User: Here are an LLM class flavin-dependent oxidoreductase from Nocardiopsaceae bacterium YIM 96095 and a nanobody designed against it. How does the nanobody sit?

Target: MFRMASPDETLRRVDGVRERAGSRVDALEFNVLLQAVLVTDDAEAKAAELATVFAHTGLDTARRVLDSPYVLVGTAEENARKLLANRERYGFGYVTTHGPGRDALAEVIPHARRLAEES

Starting binder: QVQLVESGGGLVQPGGSLRLSCVASGFTLSGSVMNWFRQAPGKEREFVAGVNWDNGITYYADSVKGRFTVSRDDAKNTVYLQMNSLKPEDTGVYYCKRSIIFSNASLWGQGTQVTVSS

Co-folded model of the target and the binder:
């Protein structure tokens, strides 16, 4: 079963690749498969539900689910801000998700584009 | 038809116990989580406790942890909320909610009143 890296472990892995890229580091972008995307006003409750499914991957509490770079749970704007923050922090340039999250991700992307254009 | 029906609410003294039931009819619970919410007068509805139907993992709000227990009976399509050491602040209408994992699709029951008072 796929284990989901913590935020710190994700950063260490990305920084390792960046270090090996040398002069090409500014051109790096990473593909990421988000394990869940949900648009909701009750992120804590939904994260607790997801923790029951993701426990074996290391995301066994609502807090760990909410902190995971591989999960978007929150309002569309909150998810968009997290998506952009993750792009900056981890280099997540090409983002996909599983079938159940496709509509939610499609809802988030316009917010992310607007926020990126404003910055 | 597809519905959730709560029962077992009532009036109880502080320190007492109640057991709520939520019976699902007209559908199977595979792929679902079953949550309990409550709403006191003048307050917003709040999460209490839940269970993943498929694997039996339970989870609780901090305010009820150690006092409330969620369980299930697969044969009866029923989720239970055992409430012990009840306090006046536990008073409210208790709702059962079925959620589809990885989705916002949900179904609410009608609610059952719990009153904790001397």
């Amino acid at each position: 079963m796929f284990r989901m890296a913590s935020p710190d472990e994700t950063l260490r892995r990305v920084d390792g690749v960046r270090e090996r890229a040398g002069s090409r580091v500014d051109a790096l972008e990473f593909n990421v498969l988000l394990q869940a995307v949900l648009v909701t006003d009750d992120a804590e409750a939904k994260a607790a539900e997801l923790a029951t499914v993701f426990a074996h991957t290391g995301l066994d509490t609502a807090r760990r689910v909410l902190d995971s770079p591989y999960v978007l749970v929150g309002t569309a704007e909150e998810n968009a801000r997290k998506l952009l923050a993750n792009r900056e922090r981890y280099g997540f340039g090409y983002v996909t998700t599983h079938g159940p999250g496709r509509d939610a991700l499609a809802e988030v992307i316009p917010h992310a584009r607007r926020l990126a254009e404003e910055s | 038809q597809v519905q959730l029906v709560e029962s077992g609410g009532g009036l109880v003294q502080p320190g007492g116990s109640l057991r709520l039931s939520c019976v699902a009819s007209g559908f199977t619970l595979s792929g679902s989580v079953m949550n309990w919410f409550r709403q006191a007068p003048g307050k917003e509805r709040e999460f209490v406790a839940g269970v993943n139907w498929d694997n039996g993992i339970t989870y609780y709000a901090d305010s009820v942890k150690g006092r409330f227990t969620v369980s299930r009976d697969d044969a009866k399509n029923t989720v239970y909320l055992q409430m012990n050491s009840l306090k006046p602040e536990d008073t409210g209408v208790y709702y059962c909610k079925r959620s589809i994992i990885f989705s916002n699709a949900s179904l609410w029951g009608q609610g059952t009143q719990v009153t904790v008072s001397s």

Expert: It sits against a target helix and a neighboring strand. Every structure and binding outcome here is computed rather than measured, and numbering is sequential along each chain.

In the binder's CDR1, V33 touches target E49 and N35 hydrogen-bonds to it. In CDR2, N52, N55, I57 and Y59 gather around target T52. In CDR3, I101 meets target V53, F102 rests among target A36, L50, V53 and F54, and S103 and N104 hydrogen-bond to target K46 and V39, respectively. This design is our first reference.

User: What would you anticipate from binder mutations Y to W at position 59 and S to G at position 99?

Expert: A predicted decline. W59 covers target A48, E49 and T52 as tyrosine does, while G99 in CDR3 gives up serine's faint contact with target K46 and E49. The contacts don't identify the cause.

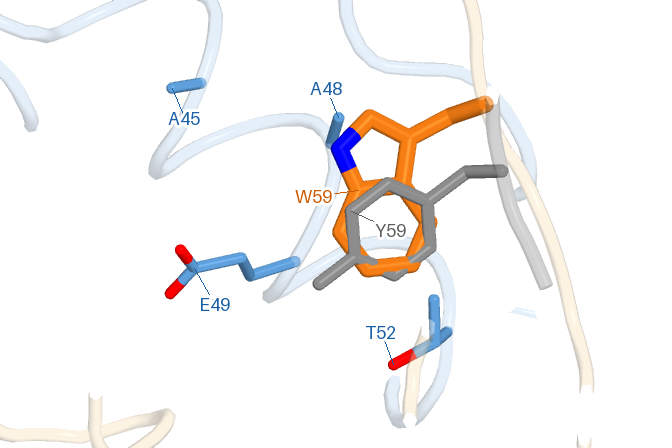
Y to W at position 59 near target A48, E49 and T52, with the old side chain gray, the new orange and target residues blue. Only one of the repeated predictions is pictured each time, with dashes for its possible hydrogen bonds; the text goes by what most predictions agree on, which may be fewer bonds.

User: Do S to G at position 99 and I to N at position 100 make a better or worse binder?

Expert: A better one, as predicted, and it becomes the reference. G99 makes no steady contact, but N100's backbone hydrogen-bonds to target K46, which isoleucine only grazes. Binder I101 gains target E49, while binder F102 loses target A36 and F54. The new bond may help, though neither mutation is tested alone.

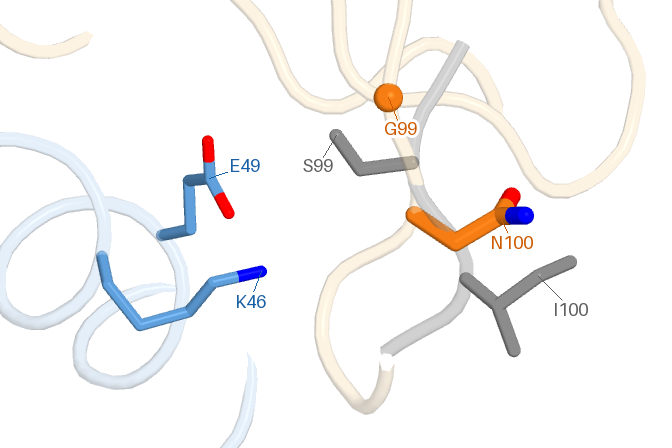
S to G at position 99 and I to N at position 100, with target K46 and E49.

User: With I to F at position 101 and N to A at position 104, does the binder retain less affinity?

Expert: Yes, far less is predicted. I101 lies against target E49, L50 and V53, with a backbone bond to K46; phenylalanine keeps only V53. A104 cannot make asparagine's hydrogen bond to the target V39 backbone. Either CDR3 loss could matter.

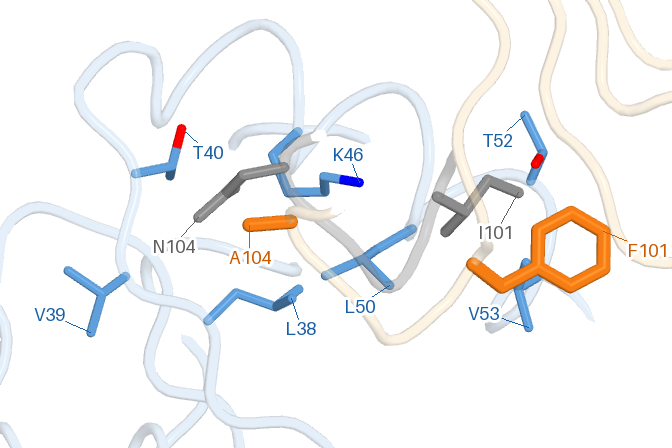
I to F at position 101 and N to A at position 104, with target V39, K46 and V53.

User: What do you expect from N to G at both positions 35 and 52?

Expert: A large predicted decline, with no dependable placement on the target. Glycine removes the amides that hydrogen-bond to target E49 and T52, so the CDR1 and CDR2 side of the interface probably loses its anchoring.

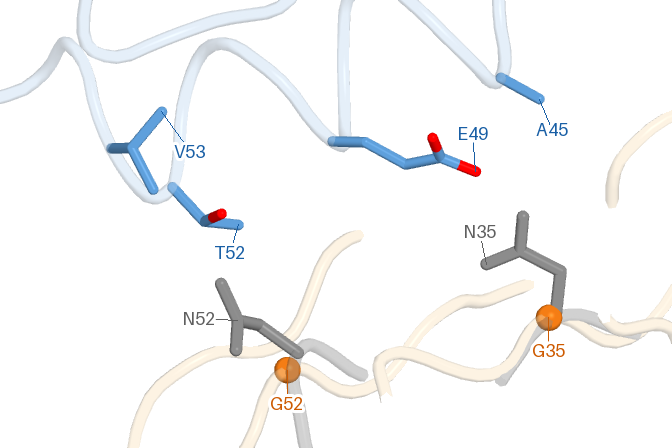
N to G at positions 35 and 52, overlaid on the earlier pose with target E49 and T52.

User: Is the binder better or worse with I to P at position 101?

Expert: Better in the prediction, so this is the new reference. Proline keeps target E49 and V53 but loses L50 and the backbone bond to K46. Binder F102 regains target A36 and F54, while framework F37 loses target D42 and A45. Proline restricts the backbone, which may shape CDR3 to seat F102.

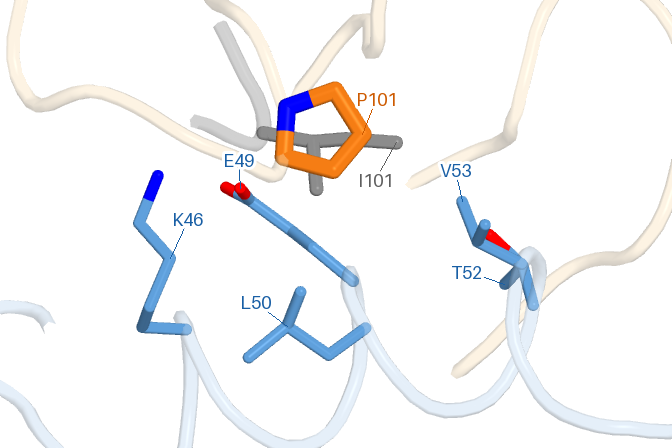
I to P at position 101, with target K46, E49, L50 and V53.

User: Does N to F at position 52 leave less affinity than the reference has?

Expert: Yes, the modelled affinity is much lower. Asparagine both touches and hydrogen-bonds to target T52, whereas phenylalanine meets target V53 instead. A hydrophobic contact seems a poor substitute for pairing with the threonine.

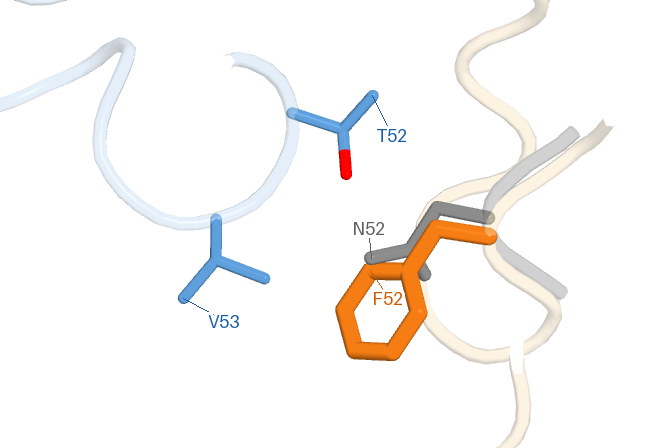
N to F at position 52, with target T52 and V53.

User: What outcome would you anticipate for Y to T at position 59?

Expert: A computed decline. Threonine keeps target T52 and reaches A51, but leaves A48 and E49. The binder gains contacts elsewhere, including a salt bridge from its K97 to target E49, yet these apparently don't replace the broad ring lying along the helix.

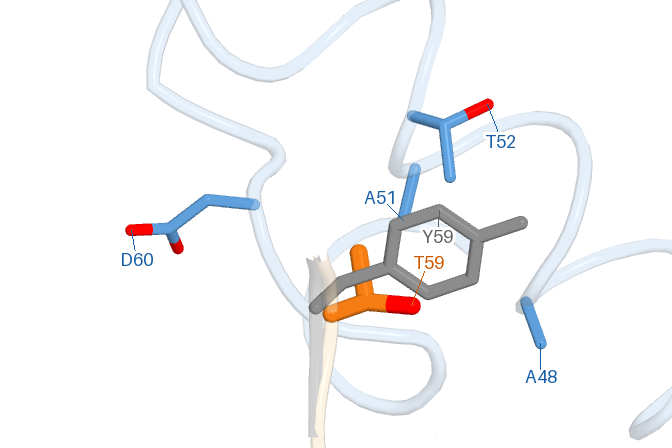
Y to T at position 59, with the old binder overlaid on the new pose near target A48, A51 and T52.

User: Do N to L at position 52 and S to R at position 103 help or hurt?

Expert: They are predicted to hurt greatly, leaving the binder's position uncertain. Leucine is close to asparagine in size but cannot hydrogen-bond to target T52. Arginine adds bulk and positive charge where serine's backbone bonds to target K46, itself positive. Either could be responsible.

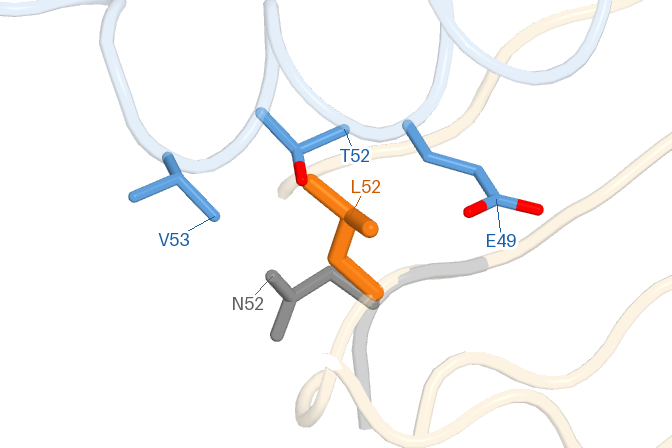
N to L at position 52, overlaid on the earlier pose with target E49, T52 and V53.

User: Is affinity lower with N to Y at position 52 and F to I at position 102?

Expert: Yes, it is expected to be far lower, and no reliable complex emerges. Tyrosine replaces the compact amide at target T52, and isoleucine replaces the ring among target A36, L50, V53 and F54. Both may fit poorly, but this round cannot separate them.

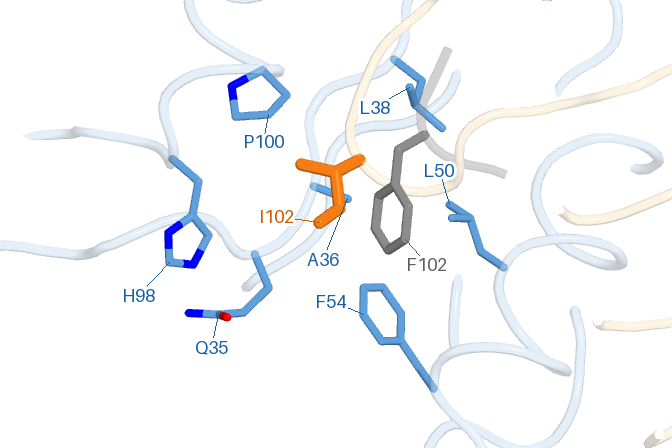
F to I at position 102, with target A36, L50 and F54.

User: What would F to A at position 102 do by itself?

Expert: Cause a steep predicted decline, without a trustworthy binding geometry. A methyl group can hardly fill the space that phenylalanine occupies between the target's helix and strand. As a lone mutation, it points to F102 as a hydrophobic anchor.

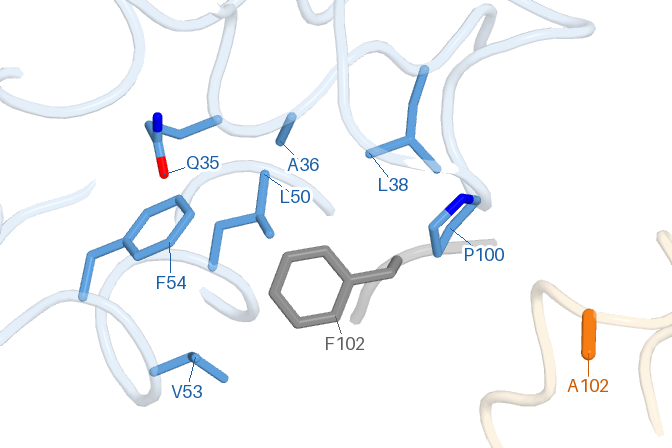
F to A at position 102, overlaid on the earlier pose with target A36, L50, V53 and F54.

User: Does V to Y at position 33 give a better or worse binder?

Expert: A much worse one, by prediction. Tyrosine keeps valine's contact with target E49 and adds V53, so the contacts don't explain the drop. The ring may be too bulky for this part of CDR1.

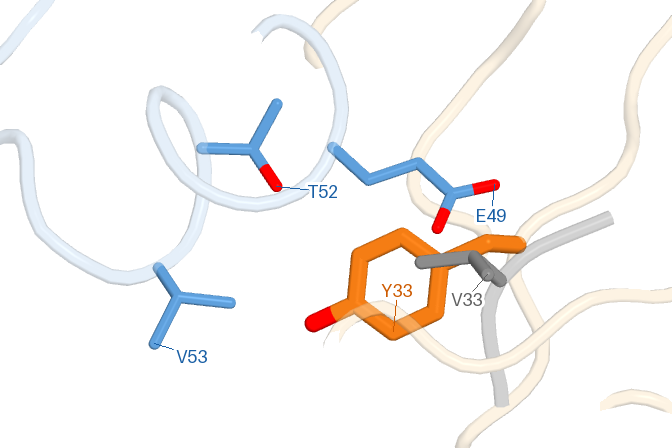
V to Y at position 33, with target E49, T52 and V53.

User: Does the variant with I to L at position 57 retain less affinity?

Expert: No, predicted affinity is about the same, and the reference keeps isoleucine. Both side chains rest against target T52, suggesting that this CDR2 site accepts either shape of a similarly sized hydrophobic residue.

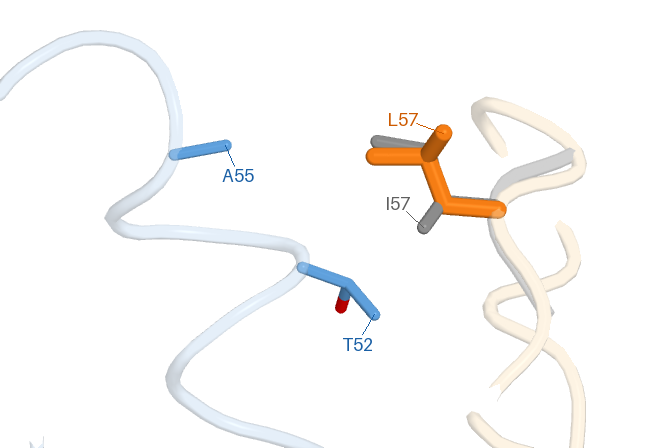
I to L at position 57, with target T52 and A55.

User: What do you anticipate for P to R at position 101 with N to M at position 104?

Expert: A large computed decline, with no convincing docked arrangement. Long, flexible arginine replaces the rigid ring beside target E49 and V53, and methionine lacks the amide that bonds to the target V39 backbone. Loop shape, that bond or both may suffer.

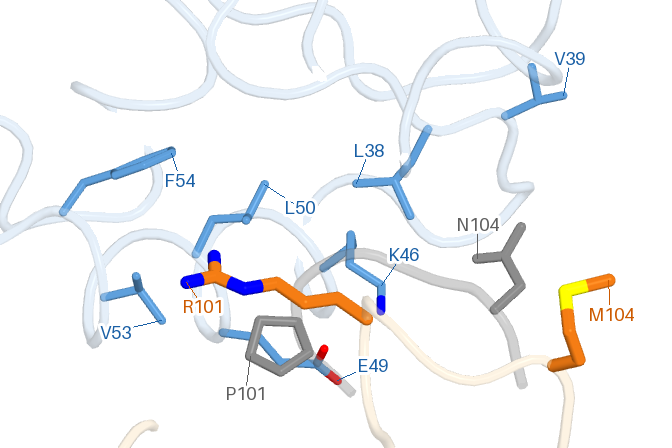
P to R at position 101 and N to M at position 104, overlaid on the earlier pose with target V39, E49 and V53.

User: Is the binder better or worse with G to S at position 99 and S to T at position 103?

Expert: It is predicted to be better, and both mutations enter the reference. The restored serine now hydrogen-bonds to target E49, where glycine has no steady contact. T103 preserves the backbone bond to target K46, though binder F47 loses target A45. The added bond is a plausible cause, but threonine may contribute too.

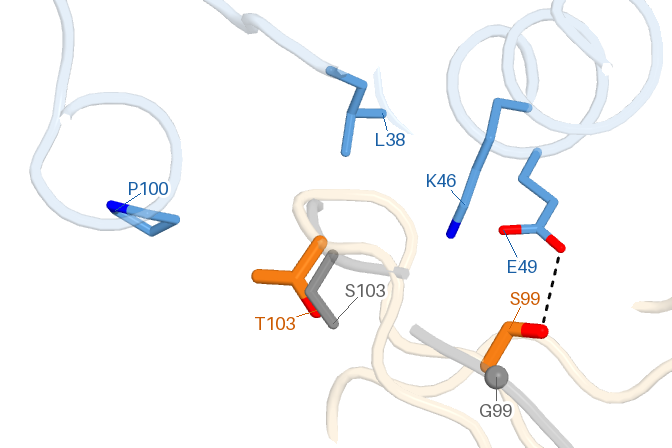
G to S at position 99 and S to T at position 103, with target K46 and E49.

User: Do Y to N at position 59 and N to Y at position 100 reduce affinity?

Expert: Yes, modelled affinity falls. N59 bonds to the target A48 backbone and touches A51 and T52, but leaves E49. Y100 keeps the backbone bond to target K46. Despite new contacts elsewhere, binder N35 and N52 lose their hydrogen bonds to target E49 and T52, which may explain the fall.

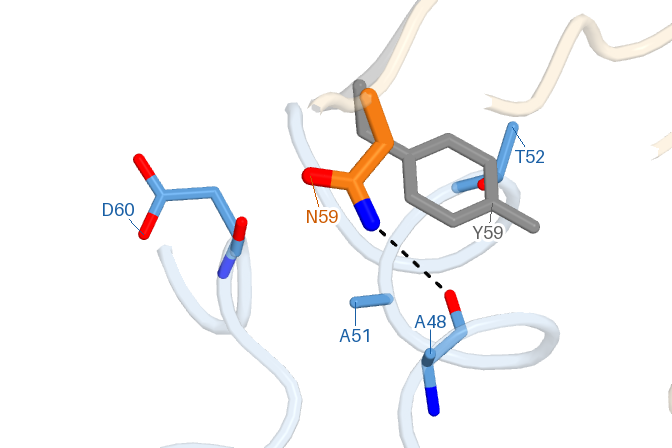
Y to N at position 59, with the old binder overlaid on the new pose near target A48, A51 and T52.

User: What would you expect from N to W at position 100 and F to L at position 102?

Expert: A large predicted decline. W100 keeps the backbone bond to target K46, and binder P101 gains one. However, L102 only skims target A36, L38, L50 and F54, where phenylalanine fits closely. An underfilled pocket is the likelier cause, though tryptophan may share the blame.

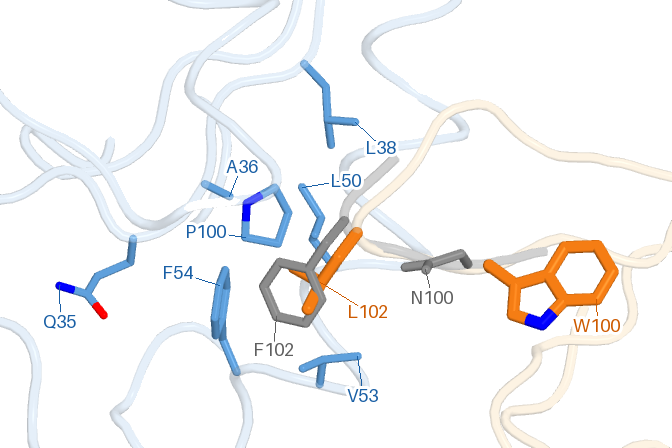
N to W at position 100 and F to L at position 102, with target A36, L50 and F54.

User: Do Y to F at position 59 and S to E at position 99 improve or weaken binding?

Expert: They weaken it sharply in the prediction, and the binder's placement is unresolved. F59 removes the hydroxyl from the ring covering target A48, E49 and T52. E99 puts a negative charge where serine bonds to target E49. Repulsion is plausible, but the mutations are not separated.

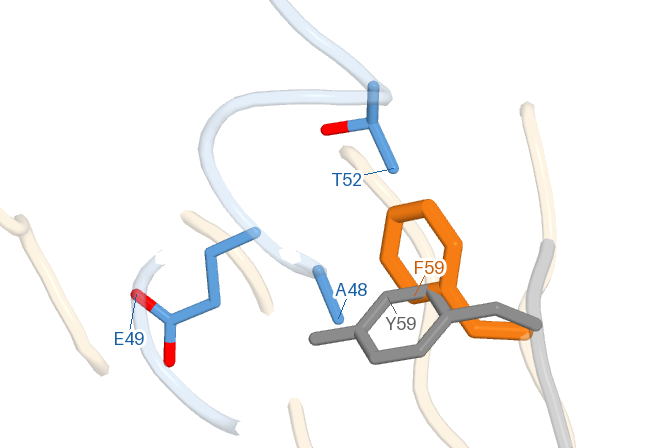
Y to F at position 59, overlaid on the earlier pose with target A48, E49 and T52.

User: With N to K at position 100 and F to Y at position 102, is less affinity retained?

Expert: Yes, less is predicted. K100 keeps the backbone bond to target K46. Y102 keeps phenylalanine's contacts and adds target P100, while binder P101 loses target E49. A hydroxyl in a hydrophobic pocket could be costly, as could one lysine near another.

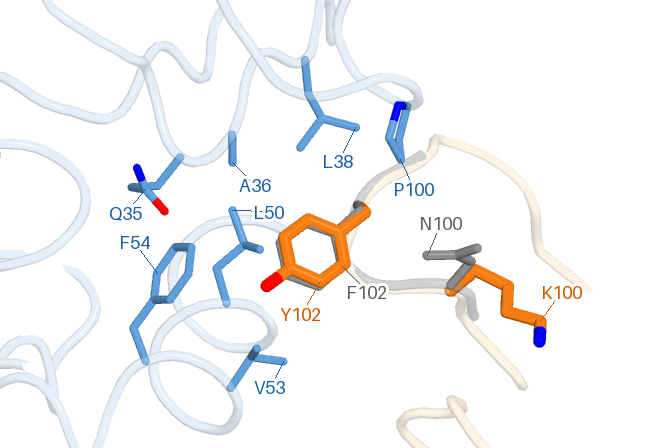
N to K at position 100 and F to Y at position 102, with target A36, L50, F54 and P100.

User: Which design is best overall?

Expert: The reference from round 14, which has a confidently modelled interface and is predicted to bind far better than the start. It carries I to N at position 100, I to P at position 101 and S to T at position 103, with position 99 back to serine.

Final binder: QVQLVESGGGLVQPGGSLRLSCVASGFTLSGSVMNWFRQAPGKEREFVAGVNWDNGITYYADSVKGRFTVSRDDAKNTVYLQMNSLKPEDTGVYYCKRSNPFTNASLWGQGTQVTVSS

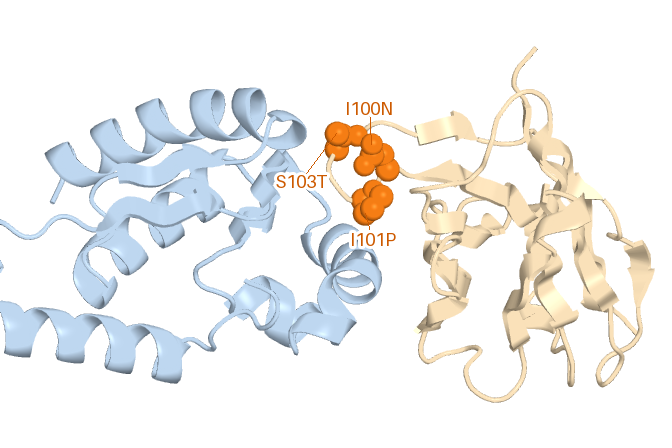
The final complex, with the target pale blue, the binder pale orange and side chains that differ from the start as orange spheres.

User: What does this target want from a binder?

Expert: The predictions favor phenylalanine at binder position 102, filling the hydrophobic pocket of target A36, L50, V53 and F54, with rigid proline at 101. Around it, they favor compact polar residues: N35 and S99 for target E49, N52 for target T52, and N104 for the target V39 backbone. Binder N100 and T103 hold target K46 through their backbones, so their side-chain needs are less certain. Tyrosine at 59 suits the helix surface, valine suits 33, and 57 accepts isoleucine or leucine.

They disfavor shrinking binder positions 59 or 102 and placing aromatic rings at 33 or 52. On evidence from paired mutations only, they also argue against removing the amides at 35 and 104, or putting negative charge beside target E49 or positive charge beside target K46.